Changes to a minibinder against shikimate kinase

The target was shikimate kinase from Cytophagales, possibly a single domain of it: MLIFLIGMPGSGKSSVGKQLASEWQIPFVDMDELIEQKAQKSIPTIFEQDGEAHFRRLEQAVLHEIIAQPPTTQVIATGGGAPCFFDNMDRINRAGTSVFIDTPLYTIAQRMTNKSQDRPLYQQADYDAMYQKLVHTFGQRKQFYWQANIFLSATELSVPS

The starting design was an 84-residue minibinder: EFKLKYKVVLSKKAFIAFMKYMIAFDKFLKENGDDFKEEHQKEFQEYLFKLFKKKLSDKDEDKTIEEIDKEFDKFLKEFKKELK

All structures, and the direction of every shift in binding, were predicted by computation and were not checked by measurement.

The first mutant made the binder changes Phe15→His + Ile16→Leu + Asp26→His, all in the first helix. Phe15 had rested against the target's Leu20, Trp24, Val99, Ile150 and Leu152, Ile16 had touched its Glu23, and Asp26 had hydrogen-bonded to its Thr73. The mutant underperformed the starting design in silico. It could not be placed reliably on the target, so its contacts were unknown. A polar histidine may have suited the hydrophobic patch poorly, or the Thr73 bond may have been lost.

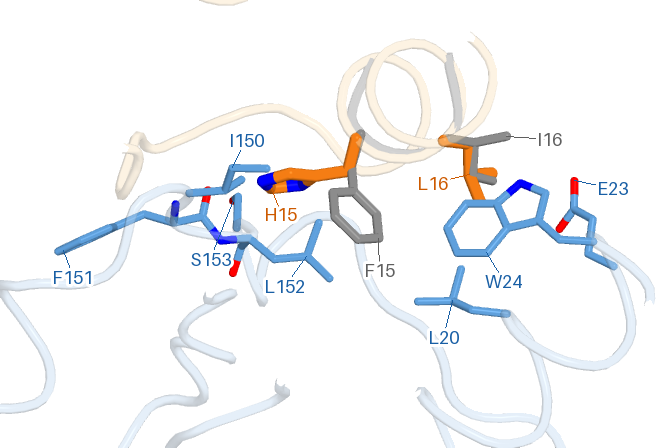
Phe15→His and Ile16→Leu, laid onto the earlier pose near target Leu20, Glu23, Trp24 and Ile150, with old side chains gray, new ones orange and target residues blue. These views use one predicted model apiece and draw its polar contacts as dashes; the discussion ignores those that don't recur across predictions.

Phe2→Ser altered a binder loop residue that had only grazed target Trp146. Predicted binding was essentially unchanged. The serine found no lasting contact, suggesting that the ring had contributed little.

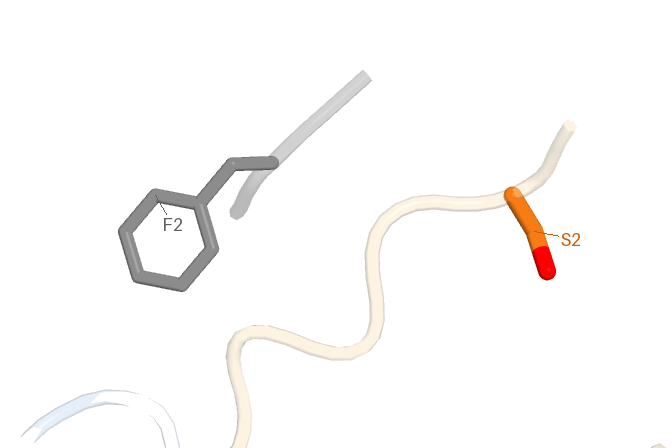
Phe2→Ser, with the old binder laid onto the new pose and no target residue close enough to draw.

In Lys7→Ile + Lys12→Glu + Phe15→Leu, the binder's loop lysine had lain against target Phe151, its helical Lys12 against target Leu157, and Phe15 in the hydrophobic patch. The combination came out level with the starting design in the prediction. Ile7 kept the Phe151 contact, Glu12 hydrogen-bonded to target Gln19, and Leu15 held all of the patch except Trp24. A level result could have concealed opposing effects.

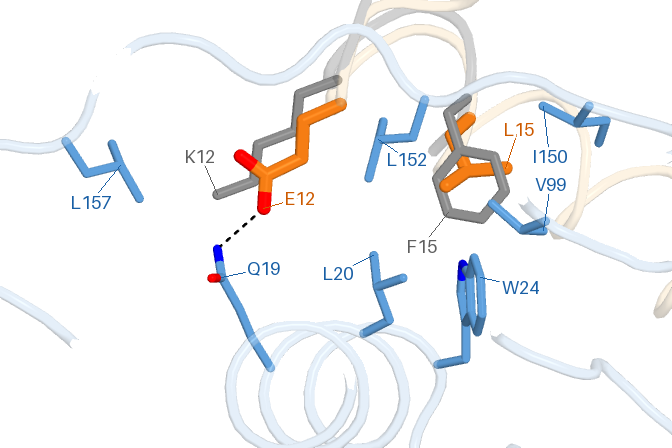
Phe15→Leu and Lys12→Glu beside target Gln19, Leu20, Trp24, Leu152 and Leu157.

Next came Phe2→Leu + Tyr6→Met + Val9→Ala + Lys12→Glu. The two binder loop residues had brushed target Trp146 and Asn149, respectively, while Val9, on the binder's strand, had met target Phe151 and Lys12 had met target Leu157. The set was predicted to be tolerated, without gain. The new side chains made glancing contacts at most, so the packing they replaced was probably of modest value.

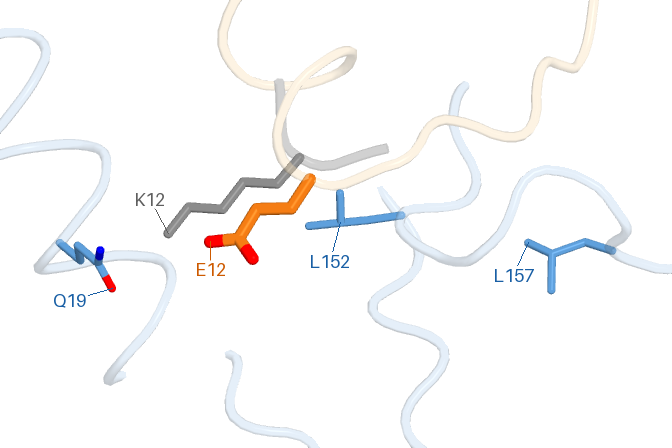
Lys12→Glu near target Gln19, Leu152 and Leu157.

Phe2→Tyr added a hydroxyl to the binder ring that had skimmed target Trp146. The prediction hardly moved. Like serine and leucine, tyrosine made no persistent contact from this position.

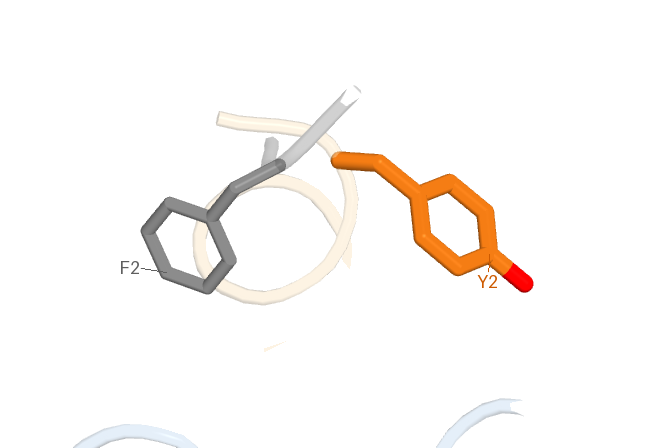
Phe2→Tyr, with the old binder laid onto the new pose and no target residue within drawing range.

Phe49→Tyr made the same substitution in the binder's second helix, where the ring had leaned on target Asn149 and Ile150. This mutant performed about as well as the starting design in silico. Tyr49 no longer held steadily to the target, and the contacts did not explain why that carried no apparent cost.

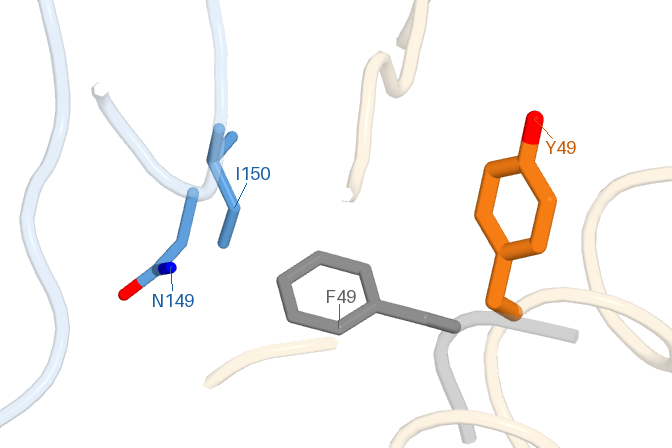
Phe49→Tyr beside target Asn149 and Ile150.

Phe15→Leu was then tried alone, replacing the binder ring that had touched target Leu20, Trp24, Val99, Ile150 and Leu152. It was predicted to stabilize the complex, and the mutant became the best design so far. Leu15 kept all those partners but Trp24, and binder Met19 gained a contact with target Thr97. The smaller, still hydrophobic side chain may have let the helix settle more comfortably. The result also suggested that Lys7→Ile, Lys12→Glu or both had offset this benefit earlier.

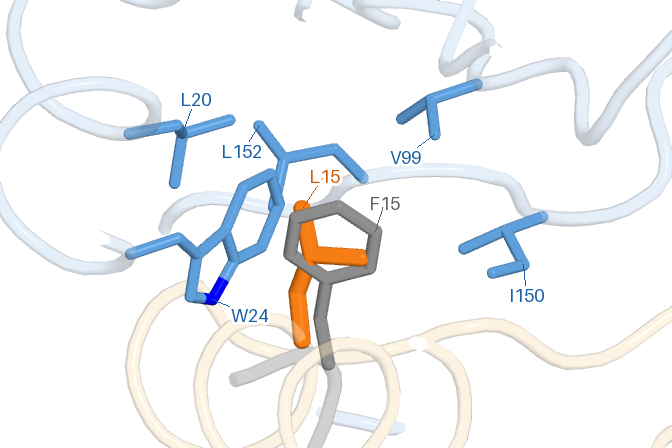
Phe15→Leu among target Leu20, Trp24, Val99, Ile150 and Leu152.

On that background came Leu4→Phe + Ile23→Phe + Lys30→Arg. Binder Leu4, in a loop, had just reached target Phe151. In the first helix, Ile23 had sat against target Met1, Trp24 and Thr73, and Lys30 had grazed target Pro71. The mutant came out neither ahead nor behind in the prediction. Phe4 lay against target Trp146 and Phe151, Phe23 added target Ile3, and Arg30 had no stable partner. The extra aromatic contact thus brought no net benefit in this combination.

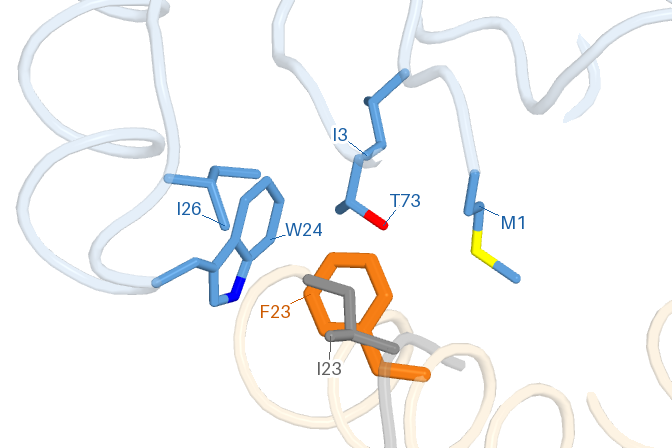
Ile23→Phe with target Met1, Ile3, Trp24, Ile26 and Thr73.

The next mutant combined Val9→Arg + Lys12→Met + Met22→Ala + Phe36→His. In the best design so far, Val9 had lightly touched target Phe151 and Ser153, Lys12 had hydrogen-bonded to target Gln19, Met22 in the first helix had rested on target Met1, and the loop residue Phe36 had lacked a steady partner. The mutant was predicted to bind far more tightly, and all four changes were carried forward.

Arg9 formed a salt bridge with target Asp102 and lay against target Phe151, a pairing suited to arginine's charged tip and long stem. Met12 reached target Val16, Leu20, Leu152 and Glu156, trading a polar bond for largely hydrophobic packing. Ala22 still touched target Met1, His36 remained free, and the binder's first two residues engaged target Arg94. The salt bridge at Arg9 and the packing of Met12 were plausible sources of the gain, but neither was tested alone.

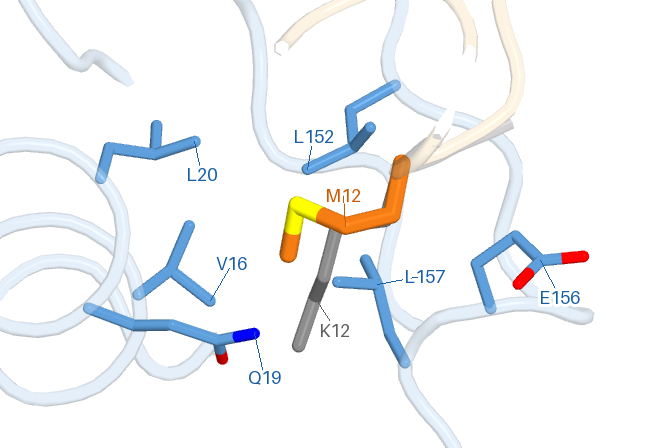
Lys12→Met beside target Val16, Gln19, Leu20, Leu152 and Glu156.

Val8→Leu + Met19→Val + Ile23→Val followed. On the binder's strand, Val8 had made backbone hydrogen bonds with target Asn149 and Phe151. On its first helix, Met19 had touched target Ile3 and Trp24, and Ile23 target Met1, Trp24 and Thr73. This mutant came out ahead in the prediction and became the best design so far.

Leu8 kept the backbone bonds and added packing against target Ile150. Val19 added target Leu20, and Val23 now met target Ile26 and Thr73. Binder Ile16 also gained target Trp24, and binder Phe18 gained target Met1 and Thr97, although the binder's N-terminus lost contacts. Shorter side chains may have let the helix seat more closely, but Leu8 could equally have contributed.

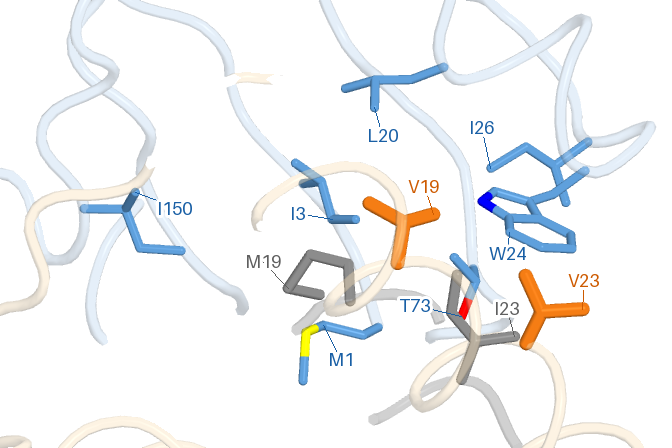
Met19→Val and Ile23→Val facing target Met1, Ile3, Leu20, Trp24, Ile26 and Thr73.

Ala22→Met + Asp26→Glu + Gln45→Asp involved both helices at the interface. Binder Ala22 had touched target Met1 and Thr73, its backbone bonding to the latter. Asp26 had lain against target Thr72 and hydrogen-bonded to both the backbone and side chain of Thr73. Gln45 had touched target Met1 and bonded to target Thr97 and the backbone of Gly96. The changes were predicted to be severely damaging and were dropped.

Met22 lost target Thr73, Glu26 bonded to Thr73 and the target's Met1 backbone, and Asp45 lost its hydrogen bonds. Binder Phe18 also came away from target Met1 and Thr97. These polar contacts probably depended on side-chain length, and added bulk at position 22 may have disturbed them further.

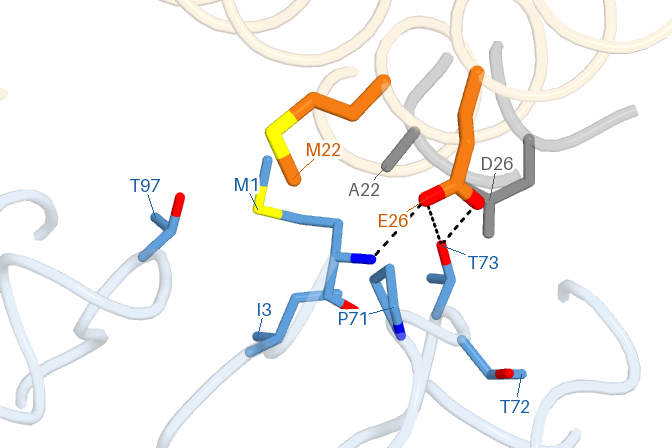
Asp26→Glu and Ala22→Met near target Met1, Thr72, Thr73 and Thr97.

Glu38→Lys reversed a charge in the binder's second helix, at a residue with no regular target contact. It was predicted to be neutral. The lysine found no partner either, as expected for a position outside the interface.

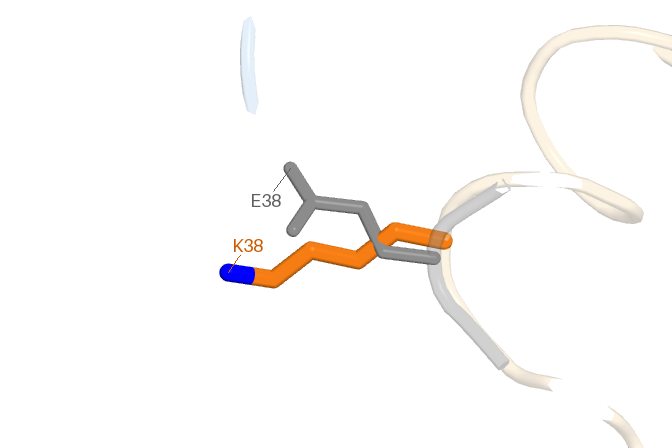
Glu38→Lys, with no target residue near enough to be shown.

Another mutant carried Leu8→Ile + Ile16→Leu + Lys20→Met + Phe49→Arg. Binder Leu8 had paired with the target's strand and touched its Ile150, Ile16 had met target Glu23 and Trp24, Lys20 in the first helix had met that same tryptophan, and Phe49 had covered target Thr97, Asn149 and Ile150. Much weaker binding was predicted, and the mutant was set aside.

The first three positions kept most of their contacts, although Leu16 shifted its packing from target Trp24 to Leu20. Arg49 held on to nothing. Since tyrosine there had also lost contact without penalty, lost packing alone seemed an insufficient explanation. A charge beside a hydrophobic surface may have been the problem, or the other changes may have shared the blame.

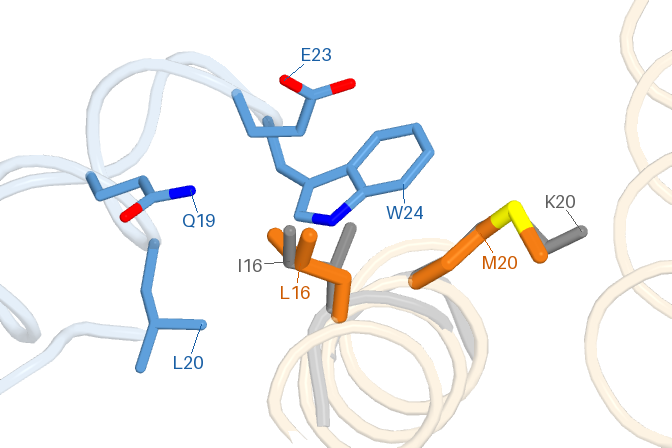
Ile16→Leu and Lys20→Met beside target Gln19, Leu20, Glu23 and Trp24.

Phe18→Ile + Val19→Ala + Phe49→Leu made three hydrophobic binder residues smaller. Phe18 had contacted target Met1, Thr97 and Ile150, Val19 target Ile3, Leu20 and Trp24, and Phe49 target Thr97, Asn149 and Ile150. In silico, the mutant roughly matched the best design so far, which was retained. Ile18 only grazed target Ile150, Ala19 kept just Leu20, and Leu49 kept Asn149 and Ile150. New packing by binder Leu4 and Lys7 around target Phe151 may have compensated.

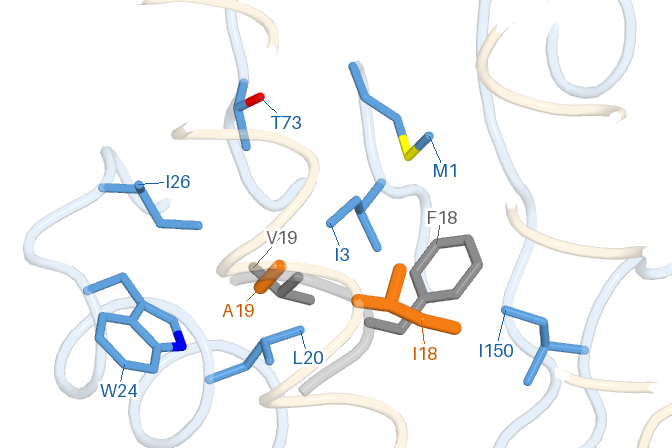
Val19→Ala and Phe18→Ile near target Met1, Ile3, Leu20, Trp24 and Ile150.

Glu1→His changed the binder's first residue, which by then had no stable hold on the target. No appreciable difference was predicted. Histidine was also unengaged, suggesting that the earlier salt bridge from Glu1 to target Arg94 was dispensable.

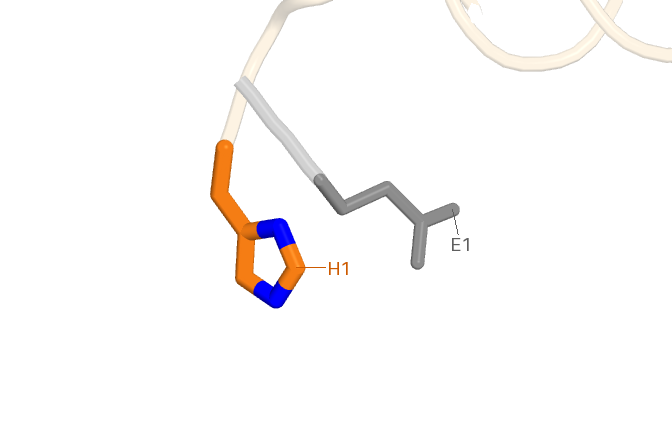
Glu1→His, with no target residue close enough to appear.

Ile16→Ser replaced a binder residue that had packed against target Glu23 and Trp24 and bonded through its backbone to Trp24. The change was predicted to be tolerated but offered no advantage, and it was not kept. Serine preserved the backbone bond and added hydrogen bonds to both target residues, which plausibly made up for the lost packing.

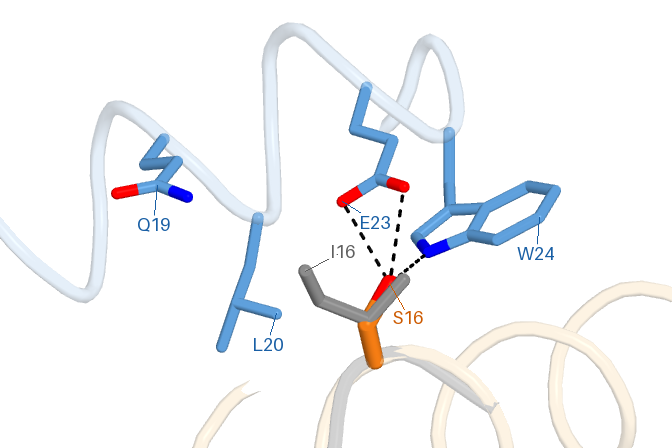
Ile16→Ser beside target Gln19, Leu20, Glu23 and Trp24.

In Leu10→Val + Asp26→His + Phe44→Met, the binder's strand residue Leu10 had touched target Ile150 and made backbone bonds with target Phe151 and Ser153. Asp26 had held target Thr72 and Thr73, and Phe44, in the second helix, had rested on target Met1. The mutant was predicted to destabilize the complex greatly and was not carried forward.

Val10 kept the strand pairing and added target Leu152. His26, however, made no hydrogen bonds to the target, Met44 lost contact, and binder Ala22 and Val23 lost interactions with target Thr73. Removing the aspartate, a compact hydrogen-bond acceptor, seemed the likeliest cause, though that change was never isolated.

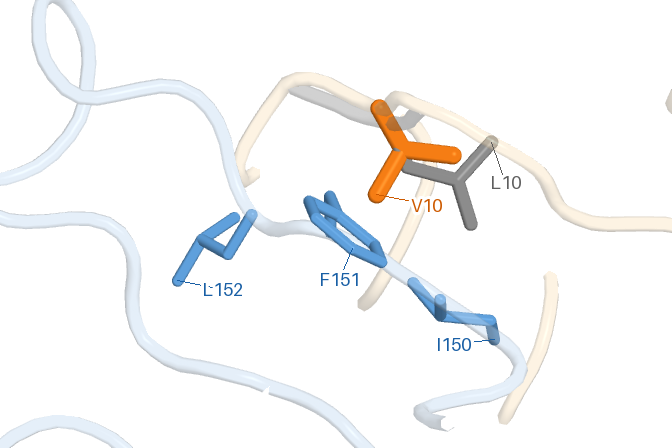
Leu10→Val alongside target Ile150, Phe151 and Leu152.

The best design overall carried Val8→Leu + Val9→Arg + Lys12→Met + Phe15→Leu + Met19→Val + Met22→Ala + Ile23→Val + Phe36→His. It was predicted to bind far more tightly than the starting design, with a confidently modelled interface.

Its sequence was: EFKLKYKLRLSMKALIAFVKYAVAFDKFLKENGDDHKEEHQKEFQEYLFKLFKKKLSDKDEDKTIEEIDKEFDKFLKEFKKELK

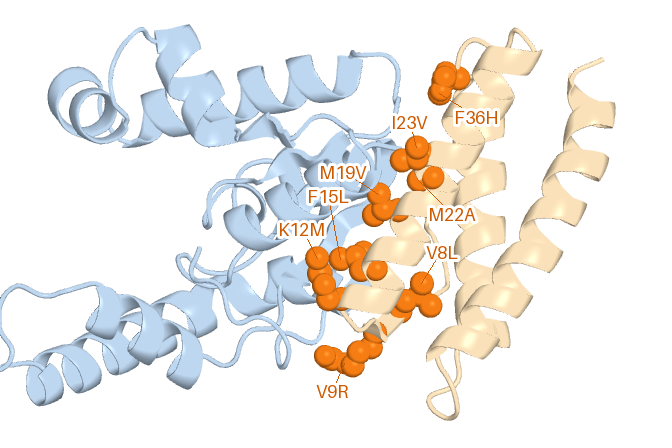
The whole final complex, with the target pale blue, the binder pale orange and the side chains that differ from the start as orange spheres.

Taken together, the predictions favored a binder strand whose residues 8 and 10 paired through the backbone with target Asn149, Phe151 and Ser153, with leucines covering target Ile150 and Arg9 reaching target Asp102. Along the binder's first helix they favored moderately sized hydrophobic residues, Met12, Leu15 and Val19, against the patch around target Leu20, followed by the small Ala22 and Val23 near target Thr73. Only Leu15 was shown to be advantageous on its own in silico. The favored designs also kept Asp26 bonded to target Thr73 and Gln45 bonded to target Thr97, with hydrophobic residues at binder positions 44 and 49.

The predictions argued against replacing Asp26, since every mutant that did so fell behind. Enlarging Ala22, shortening Gln45 and putting histidine at 15 or arginine at 49 were also suspect, although all these warnings came from combined changes. Binder position 16 accepted either packing or hydrogen bonding, and the changes tried at positions 1, 2 and 38 offered no predicted gain.